# A minibinder interface on a histidine phosphatase family protein

The surface that the binder covers on its target, a histidine phosphatase family protein from Alphaproteobacteria, consists mostly of loops. A long loop near the N-terminus presents a tryptophan and a proline among charged residues, a neighbouring loop adds aromatic rings, and the surrounding helices contribute arginines. The 63-residue minibinder meets this surface with its β-strands, adjoining loops and C-terminal tail.

Target sequence: MLRLMLLRHAKSSWTDPGRDDHDRPLTPRGQKSAPLIGRFMRNQKLVPELVLCSPARRARETWKLASAELRSAPRLLLEDALYDFGNGGRILDTVRAKADTAKSVMVVGHNPSIERLAQRLIGKGDAKLRKRLANKYPTGALAVISFDADDWDDIEDGKGTLDFFARPRDLKK

Starting binder sequence: QSKHIVIKIKIGNKNYTIFISRRKDIIVIKIQDENGKLTPFYINPVDKEKGEFEIVQPSPEDV

This is the structural model for those sequences.
Amino acid sequence: MLRLMLLRHAKSSWTDPGRDDHDRPLTPRGQKSAPLIGRFMRNQKLVPELVLCSPARRARETWKLASAELRSAPRLLLEDALYDFGNGGRILDTVRAKADTAKSVMVVGHNPSIERLAQRLIGKGDAKLRKRLANKYPTGALAVISFDADDWDDIEDGKGTLDFFARPRDLKK
Amino acid sequence: QSKHIVIKIKIGNKNYTIFISRRKDIIVIKIQDENGKLTPFYINPVDKEKGEFEIVQPSPEDV
């Protein structure tokens, strides 16, 4: 059993046109939503063995705030390949190259690559969750996908089970 | 530190400012209207050897 967790970074700011895209910070709303996902992960016991994070500031800030809610500190690697806006192939290649013996891996990245990879891999799970994900993958959302496989090289498109799809707006109190 | 190319253009009676920058293999384009609203685009490589790129507009939540 392998578990892939796909976290889209929280809401970020476009207010400074001169700022490098790589350095865009989270908005105050994004700063509030990231801890909600972290608390969800703690409460559901969804702590990954390895986190692969885009080096973009908005991704790093999202994980910093979310991981502050956890009882343990997963191993974190910053991976340039995750600063990617394509079809999700580079995400999957990075997981396969970096997971080693980890059975649970989280990726913190960007759309459209996060949502496209999720759509590519999922073929099972609660119909309501799958429809919700297919409709929209908002900032700060987390998909948890399981595979009946022993090696990340053996996971196949359409064979993933969507176990969770958590959105910050659903986690507010 | 990244470098930006800044282009000011007039289309009809309206003025636009275009910001172009690069980080690694990703090109970022931001089009600013007269109200300061930014419309961003990413140019993402699909296959650099074949010169294939995709233009990607961020989701509405990012804009």

All structures and binding outcomes here are predictions, with no experimental measurement behind them. Each design is made from, and compared with, the best design so far, called the parent.

## The tail and the adjoining strands

Design 1 makes the substitution V63D at the binder's last residue, where valine only grazes target W14. On first assessment, it is predicted to help binding greatly. The aspartate forms salt bridges with target R8 and R24, hydrogen-bonds to target S12 through backbone and side chain, and rests against target W14. A carboxylate probably anchors the tail in this basic site as valine cannot. V63D is carried forward.

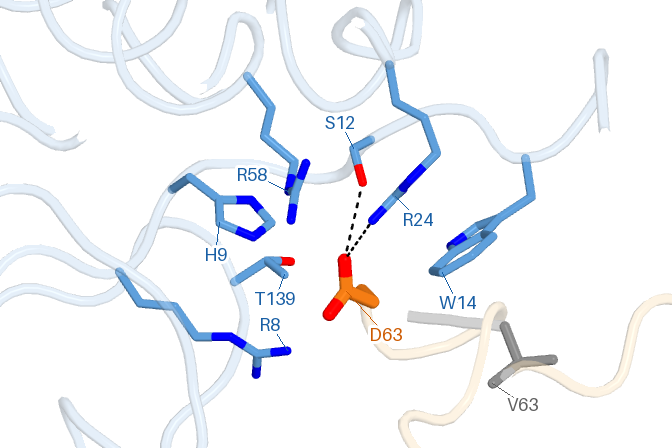
V63D near target R8, S12, W14 and R24, with the old binder laid onto the new pose, the old side chain gray, the new one orange and target residues blue. These views use one predicted model apiece and draw its polar contacts as dashes; the description keeps to bonds found in a majority of the models.

Design 2 introduces D62Q, replacing an aspartate that pairs with target K136 and hydrogen-bonds through its backbone to target R8. With D62Q in place, predicted binding falls. Glutamine keeps neither interaction and merely brushes target T139, while binder D63 loses its salt bridge to target R8. The charge at position 62 appears to help position the whole tail.

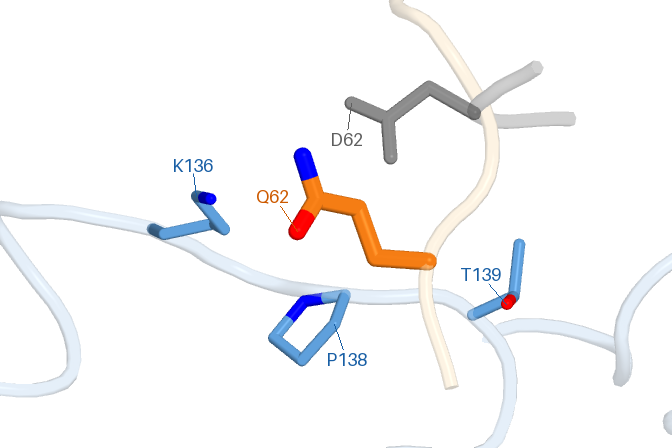
D62Q beside target K136 and T139, with the old binder laid onto the new pose.

Design 3 combines R23Y and P60D. Binder R23 lies against target H22 and Y83, hydrogen-bonding to the histidine, while binder P60 touches target W14 and makes a backbone hydrogen bond to target K11. This binder is expected to bind less avidly than the parent. Tyrosine keeps the packing without the hydrogen bond, and the new aspartate abandons the proline's contacts to pair with target K136 in place of binder D62. Either substitution could be responsible.

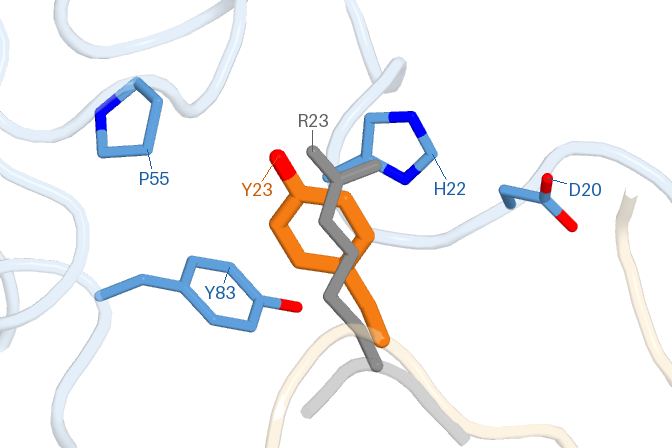
R23Y with target D20, H22 and Y83.

Design 4 carries P40F on the binder's fourth strand, where proline sits against target W14. The substitution renders the binder less potent in the prediction. Phenylalanine still contacts the tryptophan, but binder L38 no longer does, suggesting that the larger ring disturbs the fit of its neighbours.

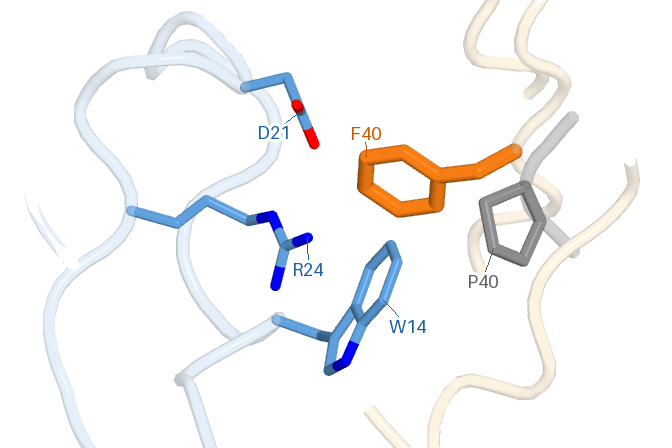
P40F with target W14, D21 and R24.

Design 5 places N44P further along that strand, where asparagine leans on target F85 and hydrogen-bonds to its backbone. As modelled, this seems to hurt binding severely. Proline touches target F85 and G86 but cannot donate a hydrogen bond, and binder Y42 loses its bond to target R58. Both the missing donor and proline's constraint on the strand may contribute.

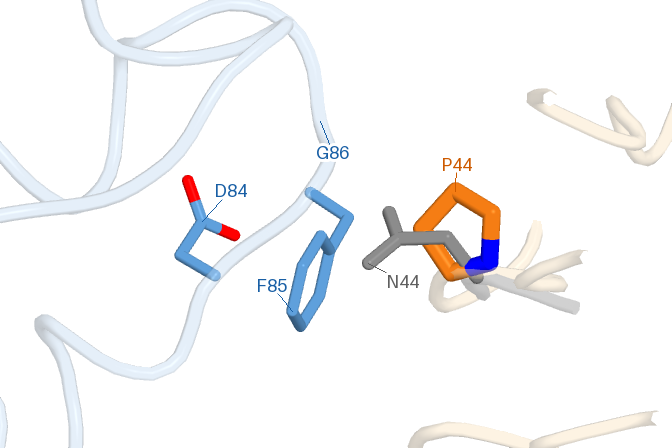
N44P with target D84, F85 and G86.

Design 6 shortens a tail residue with E61D; the original glutamate has only marginal contact with target K11. With E61D in place, computed binding falls. The backbone of binder D61 now bonds to target K11, whereas binder P60 loses that bond, and binder P58 and P60 both leave target W14. Although the charge is conserved, the tail seems to settle less favourably.

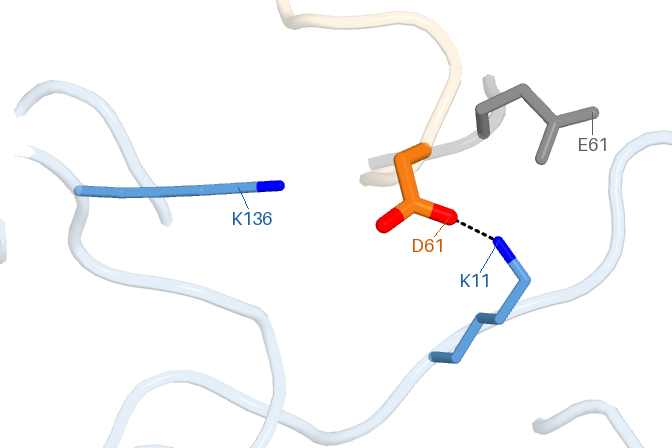
E61D with target K11 and K136.

Design 7 introduces Y42K on the fourth strand. The tyrosine hydrogen-bonds to target D21, R24 and R58 and lies against target F85. The resulting binder is expected to bind less avidly than the parent. Lysine forms a salt bridge with target D21 but brings positive charge close to both arginines. A neutral hydroxyl, able to donate and accept hydrogen bonds, probably suits this mixed-charge site better.

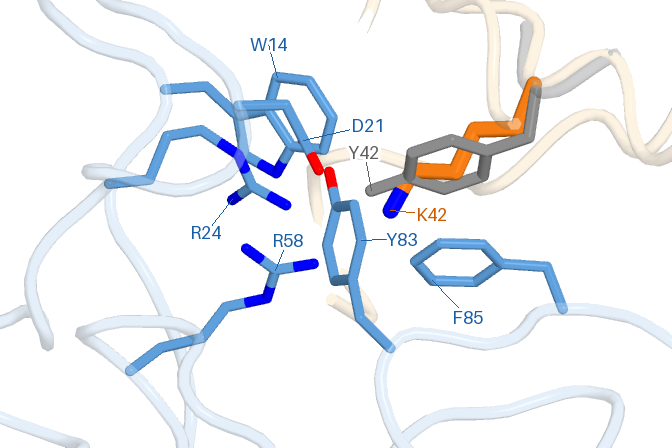
Y42K among target D21, R24, R58 and F85.

Design 8 pairs P60D with E61D, replacing the proline that contacts target K11 and W14 and the glutamate that skims target K11. Together they lower the binder's predicted potency. Binder D60 scarcely reaches target K136, binder D61 meets target T139, and binder D62 and D63 lose their bonds to target R8. Extra negative charge apparently does not compensate for a displaced tail.

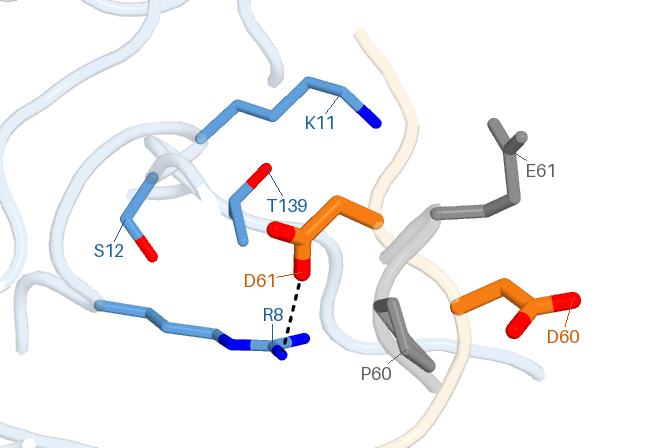
P60D and E61D near target R8, K11 and T139, with the old binder laid onto the new pose.

## Loops facing the target's aspartates

Design 9 carries K24Q in a binder loop, where lysine forms a salt bridge with target D80. The substitution seems binding-neutral in the prediction, and the parent is retained. Glutamine stays against the aspartate and hydrogen-bonds to it, so a neutral polar contact appears sufficient here.

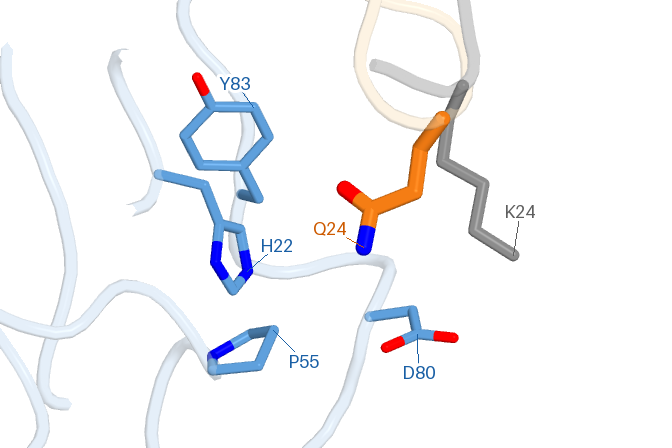
K24Q with target H22, D80 and Y83.

Design 10 introduces H4V near the binder's N-terminus, where histidine rests on target G18. With H4V in place, predicted binding rises. Both the valine and binder S21 now contact target D20, although binder Y42 loses its contacts with target D21. The smaller side chain may let this edge of the binder settle against the target loop. H4V joins V63D in the parent.

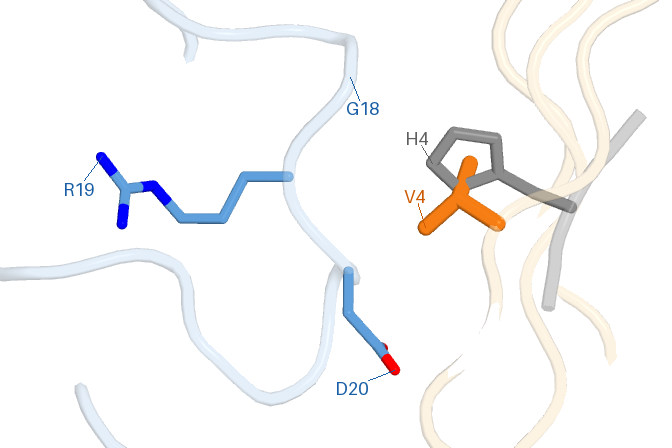
H4V with target G18, R19 and D20.

Design 11 combines V4T and N44Y, changing the valine beside target D20 and the asparagine bonded to the backbone of target F85. This binder is expected to bind far less avidly than the parent. Threonine leaves target D20 and only grazes target G18. Tyrosine hydrogen-bonds to target D84 and R90 and spreads across the nearby loop, but forfeits the backbone bond. That loss may matter, as with N44P, although the substitutions are not tested separately.

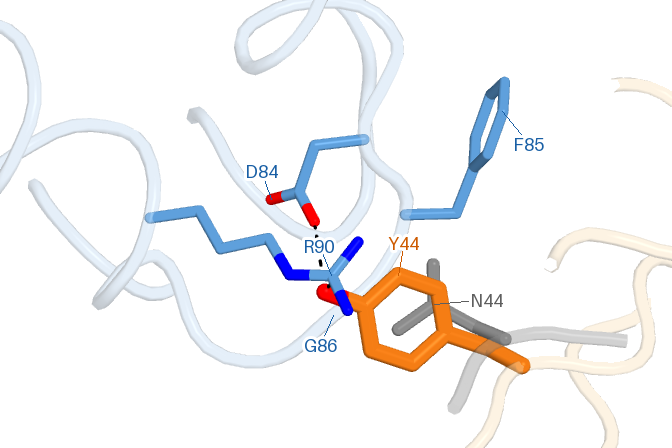
N44Y with target D84, F85, G86 and R90.

## The sheet face and tail along the target's loops

Design 12 pairs F19M with D62P. Binder F19, on the second strand, covers target P17 and G18, while binder D62 engages target R8 and K136. The pair renders the binder much less potent as modelled. Methionine hardly reaches target P17, and proline exchanges the aspartate's interactions for a backbone bond to target K11. Lost aromatic packing and lost charge pairing are both plausible causes.

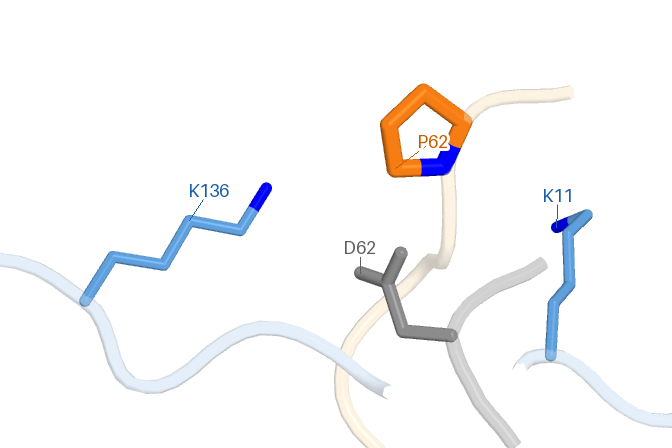
D62P near target K11 and K136, with the old binder laid onto the new pose.

Design 13 reverses a charge on the third strand with K30E. The lysine lies along target W14 and hydrogen-bonds to the backbone of target P17 and R19. By computation, the reversal appears to hurt binding greatly. Glutamate still touches the tryptophan, but it cannot donate to backbone carbonyls and sits near the negative charge of target D21, which together probably explain the loss.

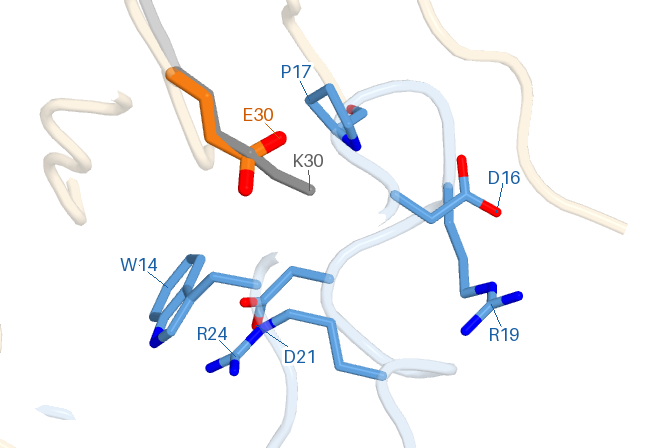
K30E with target W14, P17, R19 and D21.

Design 14 places S21L on the second strand, where serine abuts target D20. With S21L in place, predicted binding falls sharply. Leucine also touches target D20, while binder V4 loses contact with it. A bulky hydrocarbon may be poorly accommodated beside this carboxylate, though the modest contact changes do not explain the size of the effect.

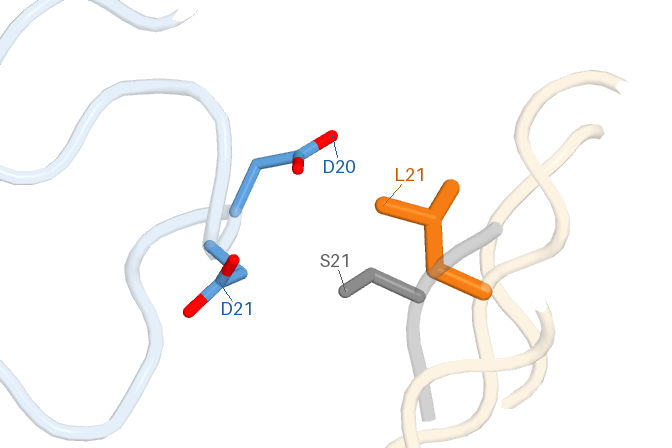
S21L with target D20 and D21.

Design 15 introduces R23E on the same strand, replacing the arginine that rests against target H22 and Y83. The binder with R23E is predicted to bind less avidly than the parent. Glutamate hydrogen-bonds to target H22 and the backbone of target D21, but approaches the like-charged target D20, from which binder V4 and S21 withdraw. Repulsion probably outweighs the added bonds.

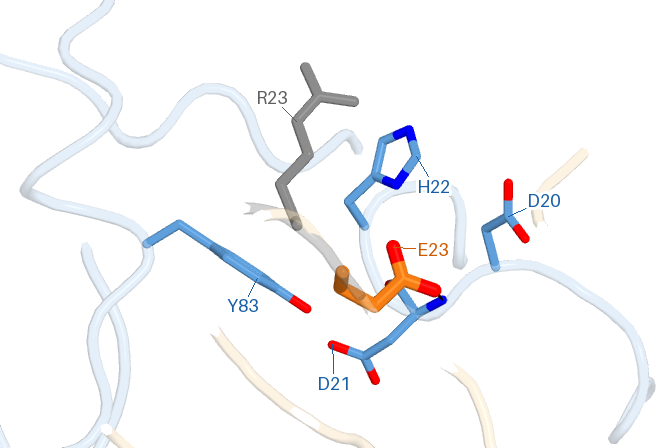
R23E with target D20, D21, H22 and Y83.

Design 16 combines V28L and N44Y. Binder V28, on the third strand, touches target D21, and binder N44 bonds to the backbone of target F85. These substitutions leave the binder far less potent in the prediction. Leucine keeps the valine's contact, while tyrosine bonds to target D84 and loses target F85. Both designs containing N44Y fare poorly, which casts suspicion on it without isolating its effect.

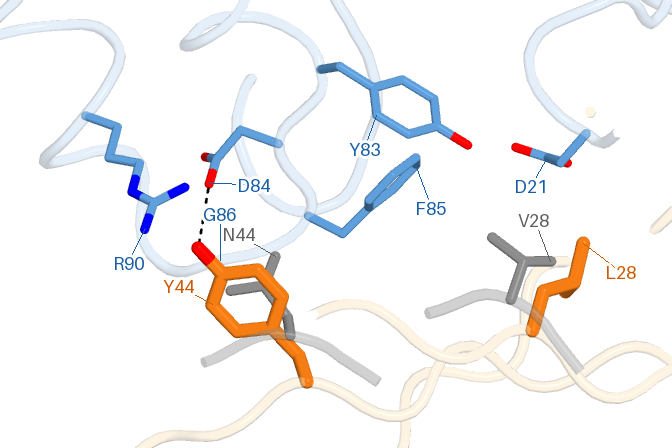
V28L and N44Y with target D21, D84, F85 and G86.

Design 17 returns to the terminus with D63Y, replacing the aspartate that engages target R8, S12, W14 and R24. The modelled change seems to hurt binding severely. Tyrosine retains only the tryptophan contact, and binder P60 loses its hold on target K11 and W14. As with the original valine, touching the tryptophan appears to be no substitute for the aspartate's polar network.

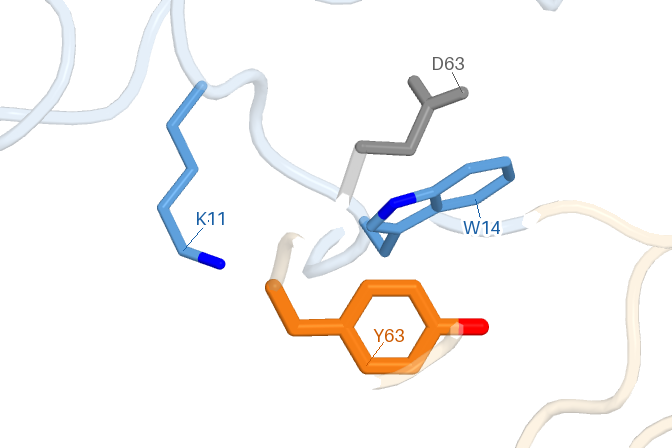
D63Y with target K11 and W14.

Design 18 pairs V28S with P58V, at the strand valine against target D21 and a tail proline against target W14. With both in place, predicted binding rises. Each new residue keeps the same partner, binder S21 gains a hydrogen bond to the backbone of target D21, and binder Y42 regains that residue, as it also does in several weaker designs. Serine may suit the polar surroundings, or valine may relax the tail, but neither can be credited alone. Both are carried forward.

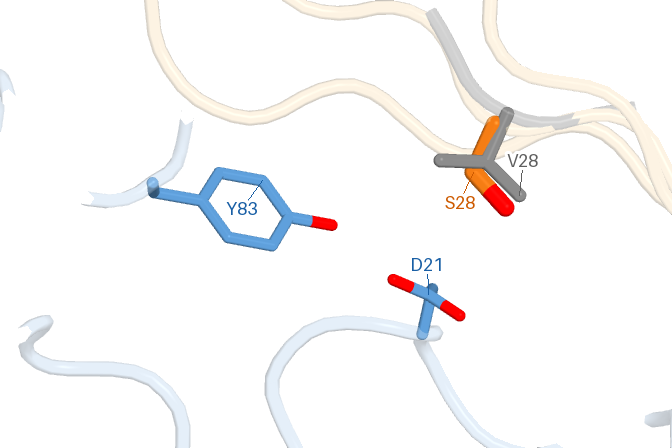
V28S with target D21 and Y83.

Design 19 introduces I26E on the third strand, where isoleucine nestles against target Y83 and F85. This binder is expected to bind less avidly than the parent. Glutamate keeps those contacts and pairs with target R90, but lies near the acidic target D84, and binder D63 loses a salt bridge that the parent makes with target R58. The aromatic patch probably favours a nonpolar partner.

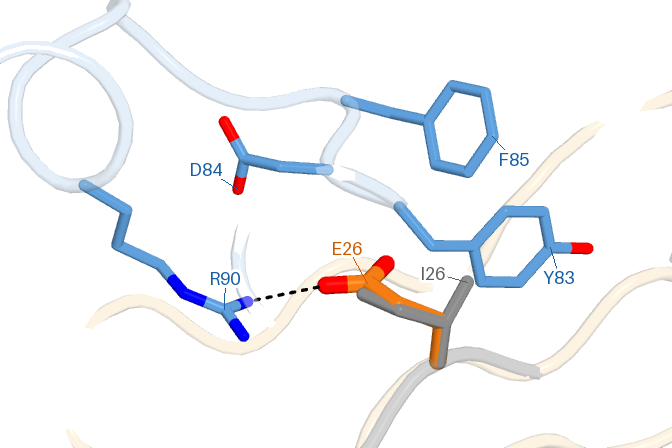
I26E with target Y83, D84, F85 and R90.

## The interface as a whole

The best design overall is design 18, which carries H4V, V28S, P58V and V63D. It is predicted to bind far better than the starting design, and its interface is modelled with confidence.

Final binder sequence: QSKVIVIKIKIGNKNYTIFISRRKDIISIKIQDENGKLTPFYINPVDKEKGEFEIVQVSPEDD

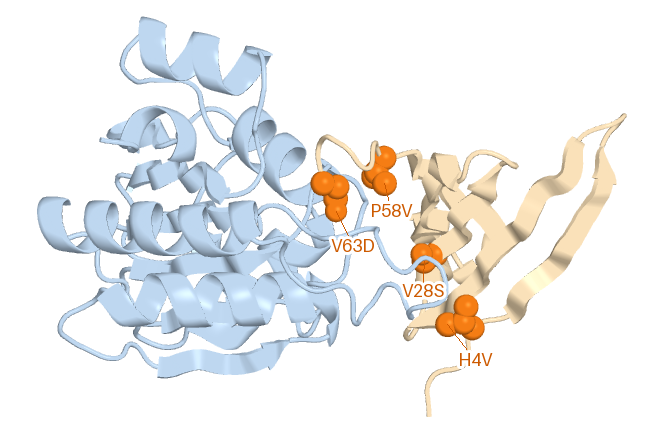
The whole final complex, with the target pale blue, the binder pale orange and the side chains that differ from the start as orange spheres.

The predictions favour a binder whose tail ends in acidic residues. Aspartate at position 63 engages target R8, S12, R24 and R58, and aspartate at 62 pairs with target K136. Placement seems to matter more than net charge, since the designs do better with proline at 60 and glutamate at 61 left intact. Around target W14, they favour the compact packing of binder L38, P40 and P60.

On the sheet, the predictions favour specific hydrogen bonds: lysine at 30 and asparagine at 44 for the target's loop backbones, and tyrosine at 42 for the mixed charges of target D21, R24 and R58. Isoleucine at 26 suits target Y83 and F85, arginine is preferred at 23, and phenylalanine at 19 covers target P17, though it is never changed alone. Small residues fit beside target D20 and D21, namely valine at 4, serine at 21 and, at least alongside valine at 58, serine at 28. Position 24 accepts lysine or glutamine.

The predictions disfavour acidic residues at binder positions 23, 26 and 30, lysine at 42, bulk at 21 or 40, and replacements at 44 that give up the backbone hydrogen bond to target F85.